# A nanobody against a Priestia megaterium thermonuclease family protein

A phenylalanine stands out from a helix of this thermonuclease family protein from Priestia megaterium. Alanines and a leucine lie near it, making a nonpolar patch bordered by charged side chains. The binder aimed at this site was a 113-residue nanobody (VHH).

Target sequence: MPELIKDLENSLYHYKAYVFEVTDGDTFKVDWDLGRRTTADEIIRFSRINAIELKDDGGEAAKKFTAERVENKTVILKTELDKRGKTKYGGFDRFLAEVYYQTEEGWVNLNDELLEAGLAVIYKRK

Starting nanobody: DVQLVESGGGLVQPGGSLRLSCAASESSYLSGDSAWYRQGPGEQRELVAVIFSDGEPFYADSVKGRFTISRDNAKNMVYLLMSNLRPEDTAVYYCNRLGGGPWGQGTQVTVSS

Predicted structure:
């Protein structure tokens, strides 16, 4: 019997992406290989959190924390959807994502790790 | 099953000093990004100081200039030297990896005149 695929819609909009520059604690740039090399850079913003701002004392610590885990590595991004159910595009606007990086123990959600470290706070509405 | 043991706390007068120590049961647990946290009565645990894997420190604004984090990789120990202590520093202090993990019992620091 073939195995049933549950929650197929939940598996959509997961992308492997190479991180080539971390700009602050909750923002970084990626290169996407979709089988036909495209040279466009995409900017990723962490969904649901704000890291400490770069201008504030903790901002460099948040940036360093993020960079140590993802910079020059491949991550998995689960992007947020716009009103039409598609990943938001606005020219070269930032994509909102849950960010997963690999450790020896498995995949870790970096959004959650920044919160637990005390380097970010929950952000949904203000 | 990593176990963390914090020590060195106690009762001190304002302006006093203490040196906290942290040991982990696994020798490499604290050699990455390590941190001290503290929790005051009725408060959430808050980040106090970080020592990154490359040795660079970070301090919360409330303790900058008064506390010094350090690490001895040969002994697998992380330390927090606390100087010019204030009553607001009263808390249970915990060590861990930056980002958390299993927690130890912590060590109580009480600053009282």
């Amino acid at each position: 019997m073939p195995e049933l695929i549950k929650d197929l819609e939940n598996s959509l909009y997961h992308y492997k992406a190479y991180v080539f520059e971390v700009t602050d604690g909750d923002t970084f740039k990626v290169d996407w290989d979709l089988g036909r090399r495209t040279t466009a850079d995409e900017i990723i913003r962490f969904s649901r959190i704000n890291a400490i701002e770069l201008k504030d004392d903790g901002g460099e610590a948040a940036k360093k924390f993020t960079a140590e885990r993802v910079e020059n590595k491949t991550v998995i991004l689960k992007t947020e959807l716009d009103k039409r159910g598609k990943t938001k595009y606005g020219g070269f606007d930032r994509f909102l994502a849950e960010v997963y990086y690999q450790t020896e123990e498995g995949w870790v959600n970096l959004n959650d790790e920044l919160l637990e470290a005390g380097l970010a706070v929950i952000y949904k509405r203000k | 099953d990593v176990q963390l043991v914090e020590s060195g706390g106690g009762l001190v007068q304002p302006g006093g000093s203490l040196r906290l120590s942290c040991a982990a049961s696994e020798s490499s647990y604290l050699s990455g990004d390590s941190a001290w946290y503290r929790q005051g009565p009725g408060e959430q645990r808050e980040l106090v100081a970080v020592i990154f894997s490359d040795g660079e420190p970070f301090y919360a604004d409330s303790v900058k200039g008064r506390f010094t984090i350090s690490r001895d990789n040969a002994k697998n120990m992380v330390y927090l030297l606390m100087s010019n202590l204030r009553p607001e520093d009263t808390a249970v202090y915990y060590c861990n990896r930056l980002g958390g993990g299993p927690w130890g019992q912590g060590t109580q620091v009480t600053v009282s005149s």

All structures and binding outcomes described here were computed, and none was measured. Numbering runs sequentially along each chain and follows no antibody scheme. Each candidate was made from, and compared with, the best design up to that point, called the template.

## The helical face and its borders

The first candidate carried F52W in CDR2, where the binder's F52 lay against target A61 and K64. The variant was judged likely to bind the target far less avidly than the template. It had no reliable docked position, perhaps because the larger indole did not fit against the helix.

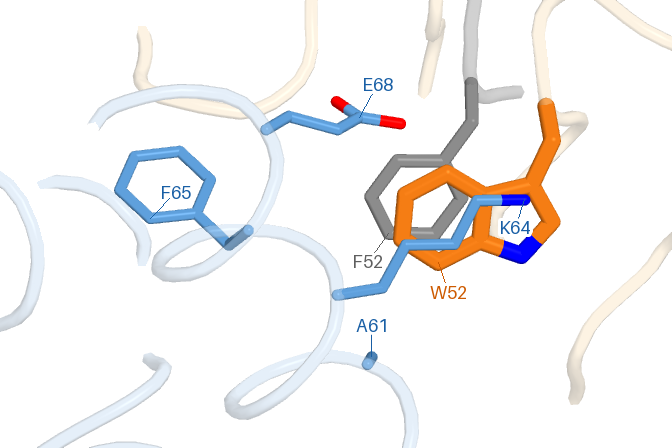
F52W near target A61, K64, F65 and E68, with the old side chain in gray, the new one in orange and target residues in blue. Each close-up shows one of several predicted models, with close polar atoms joined by dashes; the text goes by what most predictions agree on, which may be fewer bonds.

L98R replaced a CDR3 leucine that rested on target F65 and A117. The predicted verdict was sharply reduced binding. No dependable complex emerged, and a long, charged side chain was plausibly a poor match for these nonpolar partners.

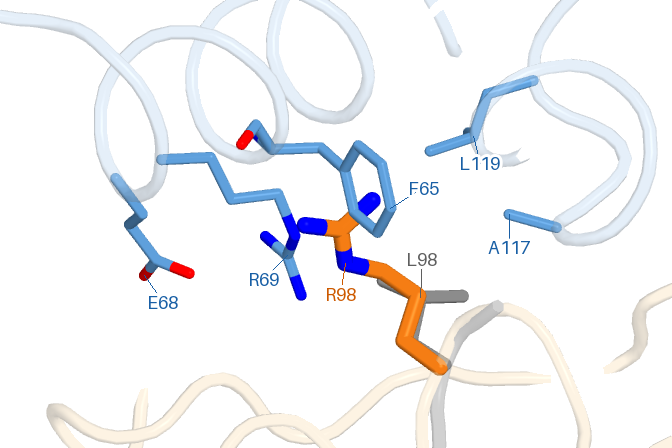
L98R, laid onto the template's pose, near target F65, E68, R69, A117 and L119.

Another candidate combined F52W, F58Y and L98P. Binder F52 had touched target A61 and K64, F58 in CDR2 had touched G58 and A61, and L98 had touched F65 and A117. The modelling suggested much poorer binding, and the nanobody's placement was uncertain. F52W had done as much alone, so the result said little about its companions.

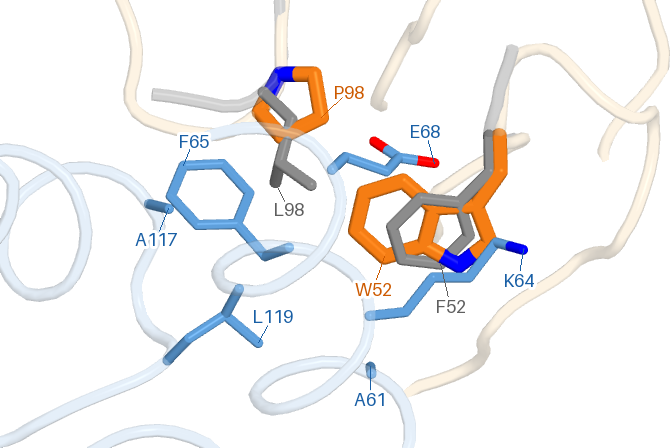
F52W and L98P, laid onto the template's pose, near target A61, K64, F65, A117 and L119.

E56D and F58L were tried together in CDR2. Binder E56 had leaned on target K64 and formed a salt bridge with it, while F58 covered G58 and A61. This variant was expected to bind far less avidly than the template and gave no trustworthy pose. Aspartate has a shorter reach than glutamate and leucine lacks a flat ring, so either might have been responsible.

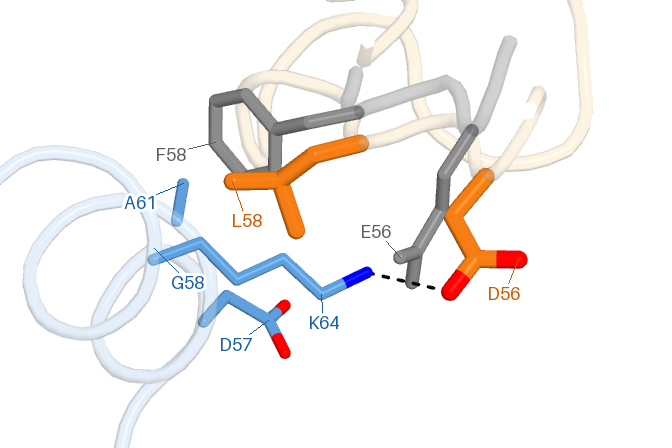
E56D and F58L near target D57, G58, A61 and K64.

F58V, L98H and G100N altered the binder's ring over target G58 and A61, its leucine on F65 and A117, and a CDR3 glycine that grazed E116. The computed verdict was greatly reduced binding, with no settled arrangement of the two chains. Valine offers less surface and histidine adds polarity, but their effects could not be separated from each other or from G100N.

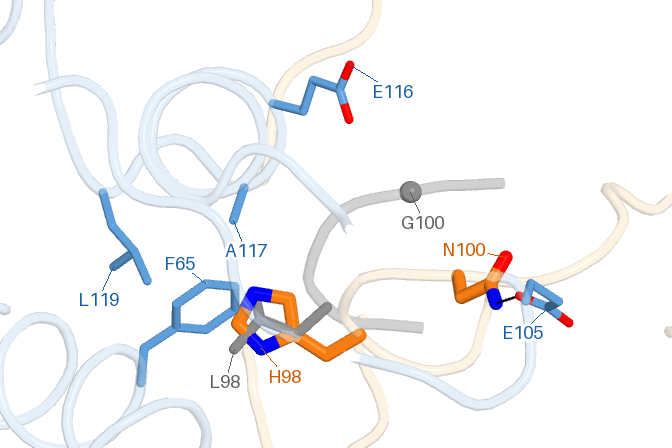
L98H and G100N near target F65, E105, E116, A117 and L119.

D54W removed a CDR2 aspartate that formed a salt bridge with target K64. The prediction pointed to much poorer binding, and the variant could not be docked with confidence. The lost charge pair, the added bulk or both may have been to blame.

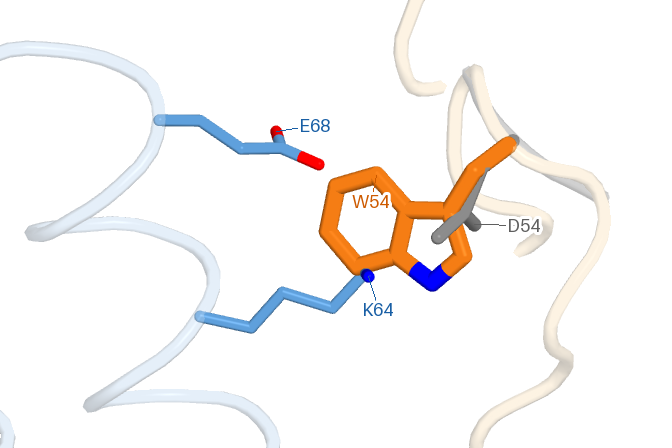
D54W, laid onto the template's pose, near target K64 and E68.

F52Y added a hydroxyl to the binder ring lying on target A61 and K64. The variant was predicted to bind far less avidly than the template. Its pose was unreliable, possibly because the hydroxyl lacked room or a hydrogen-bonding partner.

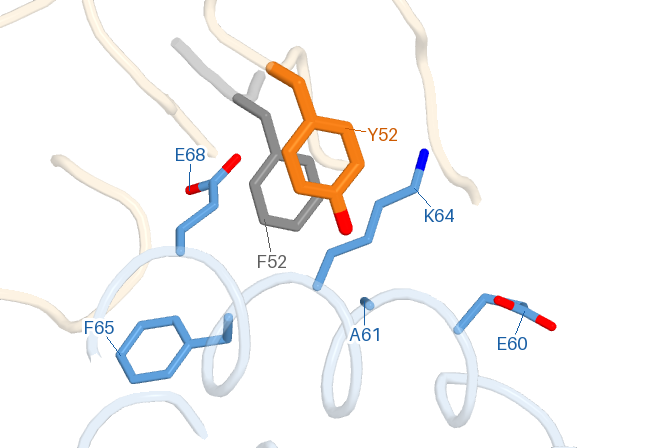
F52Y near target E60, A61, K64, F65 and E68.

F52I exchanged that same ring on target A61 and K64 for a branched aliphatic side chain. The modelled verdict was severely reduced binding, again without a convincing complex. Since isoleucine is also nonpolar, the position seemed to depend on shape as well as hydrophobicity. The starting nanobody remained the template.

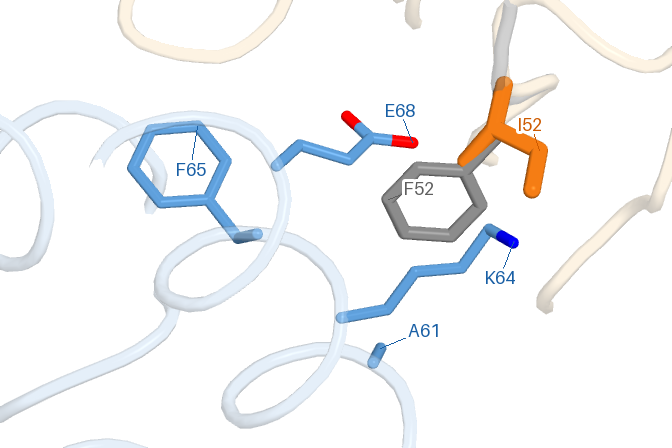
F52I, laid onto the template's pose, near target A61, K64, F65 and E68.

## The contacts at target F65 and K64

L98P and G100V were paired in CDR3, where the leucine sat on target F65 and A117 and the glycine brushed E116. The calculation suggested better binding, and this candidate became the template. P98 kept the leucine's partners, and V100 still only brushed E116. Elsewhere, binder F52 reached target F65, F58 traded G58 for E60, and framework D61 lost its contact with the like-charged target D57. Both replacements restrict backbone motion and may have steadied the loop, although neither was tested alone.

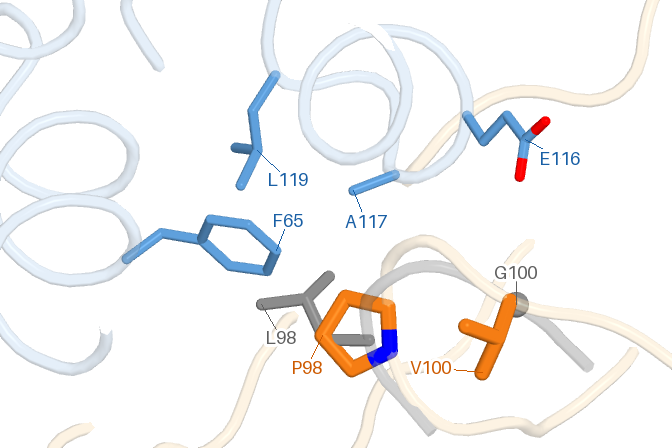
L98P and G100V near target F65, E116, A117 and L119.

E56Q and P98F changed the binder glutamate paired with target K64 and the proline resting on F65 and A117. The variant was expected to bind far less avidly than the template, and no credible pose was found. Glutamine gives up the charge, while phenylalanine adds bulk and frees the backbone. Either could have caused the loss.

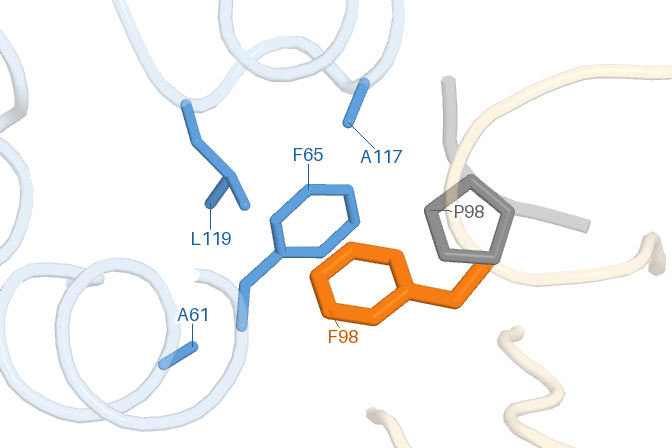
P98F near target A61, F65, A117 and L119.

## The loop around target D57

Y59H replaced a CDR2 tyrosine in marginal contact with target L54 and K55. The predicted verdict was improved binding, and the replacement was carried forward. H59 only skimmed target D57. Binder S53 gained a hydrogen bond to target E68, F58 returned from E60 to G58, and D61 again approached D57. The histidine's own contacts did not explain the gain, which may have come from a small shift in how CDR2 sat.

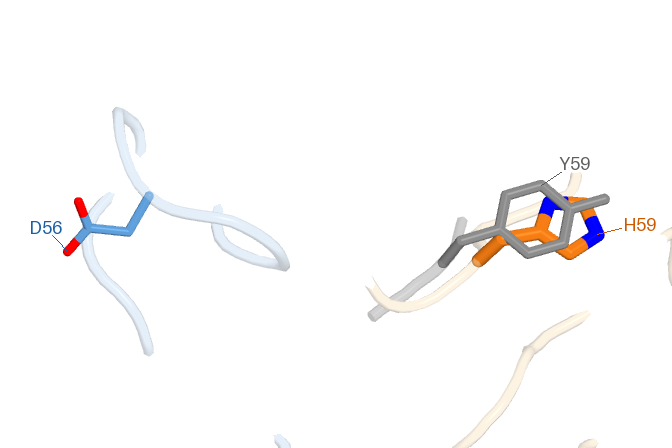
Y59H near target D56.

F58Y was then tried alone, on a binder ring that by now lay across target D57, G58 and A61. The modelling suggested better binding, and the tyrosine joined the template. Y58 kept that packing and added a hydrogen bond to D57, although the binder's own K64, in the framework, lost its salt bridge to that aspartate. The hydroxyl probably helped by supplying a polar partner without sacrificing the ring. Its benefit had not been visible in the earlier combination containing F52W.

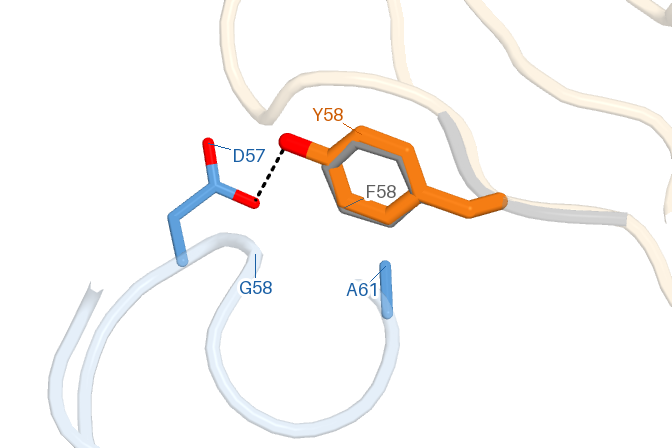
F58Y near target D57, G58 and A61.

## The center and rim of the interface

S28T changed a CDR1 serine with no consistent target contact. The variant was judged likely to bind about as well as the template and was not kept. The threonine made no lasting contact either, so its extra methyl group presumably had nothing to act on.

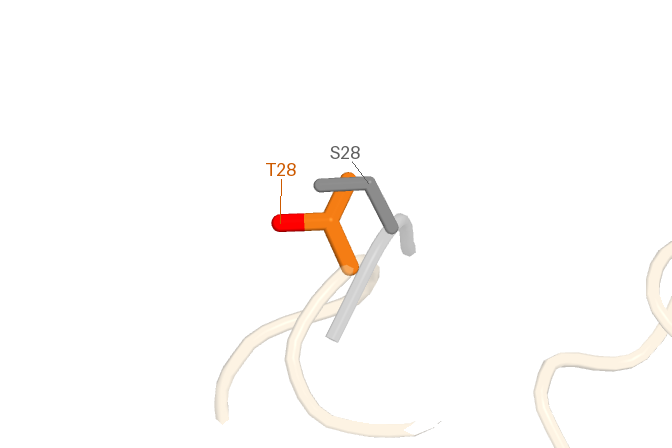
S28T, with no target residue close enough to be drawn.

F52L replaced a binder ring that now touched target A61, K64, F65 and E68. The computed verdict was strongly reduced binding, with no well-defined pose. Tryptophan, tyrosine, isoleucine and leucine had all fared badly here, which implied a close fit to phenylalanine's flat, unsubstituted ring.

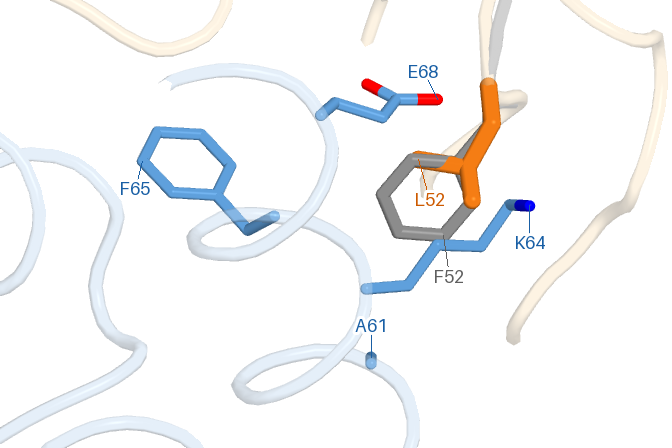
F52L, laid onto the template's pose, near target A61, K64, F65 and E68.

S53K and P57L in CDR2 were combined with V100R in CDR3. In the template, S53 only grazed target E68, and neither P57 nor V100 held a steady contact. The prediction indicated better binding, and all three replacements were carried forward. K53 likewise grazed E68 and L57 remained out of contact, whereas R100 formed salt bridges with target E105 and E113. An arginine reaching this acidic patch was the most plausible source of the gain, but no candidate isolated it.

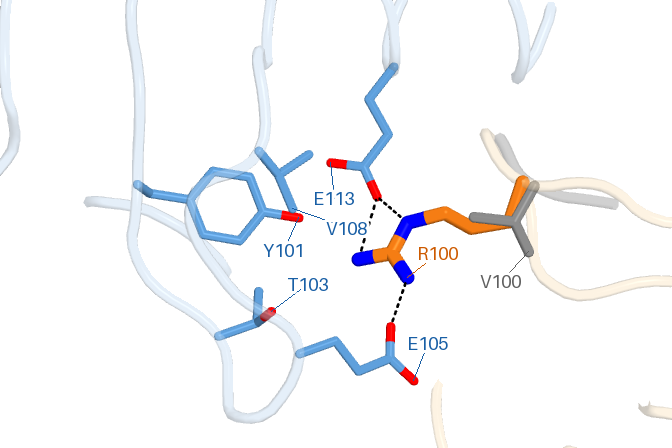
V100R near target Y101, T103, E105, V108 and E113.

## The surface at target G58 and A61

Y58R replaced the binder tyrosine that hydrogen-bonded to target D57 and covered D57, G58 and A61. The variant was predicted to bind far less avidly than the template. R58 formed a salt bridge with D57, but the ring's packing was gone and the interface shifted. In the binder framework, Y37 left target A117 for a hydrogen bond to the backbone of E116, and L47 lost L119. Binder F52 picked up L119, and P98 picked up E116. The new charge pair apparently could not replace a ring that helped seat the nanobody.

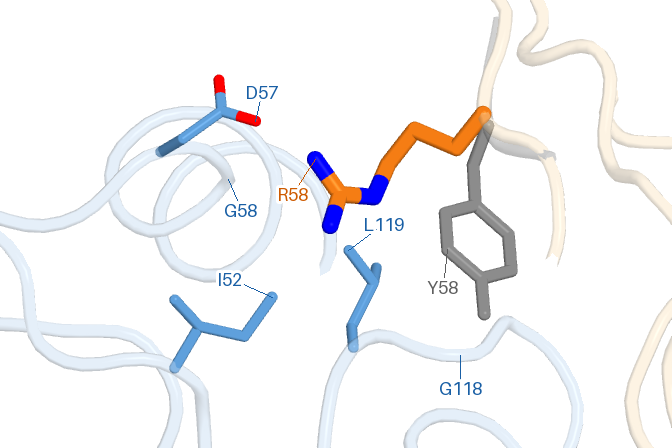
Y58R, with the earlier binder laid onto the new pose, near target I52, D57, G58, G118 and L119.

Y58M put a flexible, nonpolar side chain in place of the same tyrosine on target D57, G58 and A61. The modelled verdict was reduced binding, though less severe than with arginine, and the template stood. M58 retained only the packing on A61. Losing both the broad ring and its hydrogen bond probably accounted for the decline.

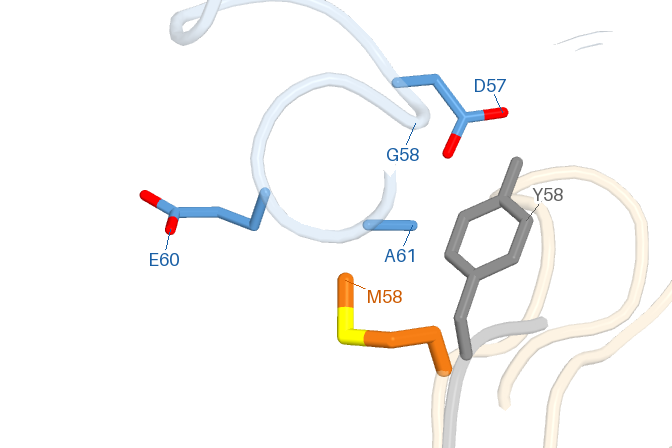
Y58M near target D57, G58, E60 and A61.

## The whole interface

The best design was the candidate that added S53K, P57L and V100R. Relative to the start, it carried S53K, P57L, F58Y, Y59H, L98P and G100R. It was predicted to bind far better than the starting nanobody, and its interface was modelled with confidence.

Final nanobody: DVQLVESGGGLVQPGGSLRLSCAASESSYLSGDSAWYRQGPGEQRELVAVIFKDGELYHADSVKGRFTISRDNAKNMVYLLMSNLRPEDTAVYYCNRPGRGPWGQGTQVTVSS

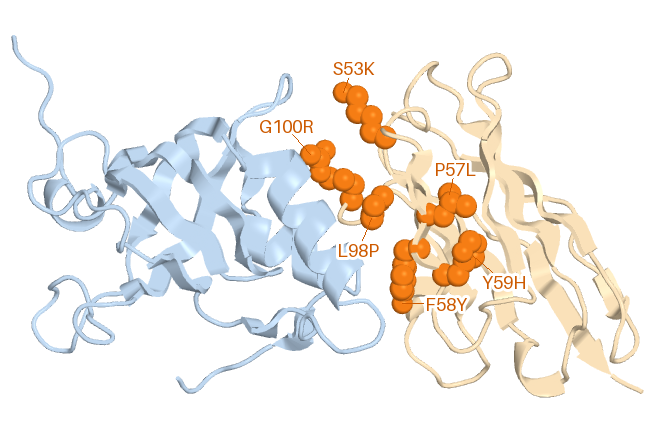
The final complex, with the target in pale blue, the binder in pale orange and side chains that differ from the start as orange spheres.

The predictions favored a nonpolar center, with binder F52 on target A61, K64 and F65, and the compact P98 on F65 and A117. Beside it, position 58 did best as tyrosine, whose ring covered target G58 and A61 while it hydrogen-bonded to D57. Framework Y37 and L47 completed the patch on target A117 and L119, although neither was varied.

Around that center, the favored design paired opposite charges. Binder D54 and E56 met target K64, R100 reached E105 and E113, and the unvaried R97 and D33 met E105 and R69, respectively. Binder D33 and D54 still lay near the like-charged target E68, as did D61 near D57, and whether relieving these would help remained untested.

The predictions argued against replacing binder F52, even conservatively, and against removing the ring at 58, putting arginine at 98 or putting tryptophan at 54. Histidine or phenylalanine at 98 and changes to E56 also looked unfavorable, but were seen only in combinations. Overall, they favored a snug nonpolar center, an aromatic hydrogen-bond donor by target D57, acidic side chains at target K64 and basic ones toward E105 and E113.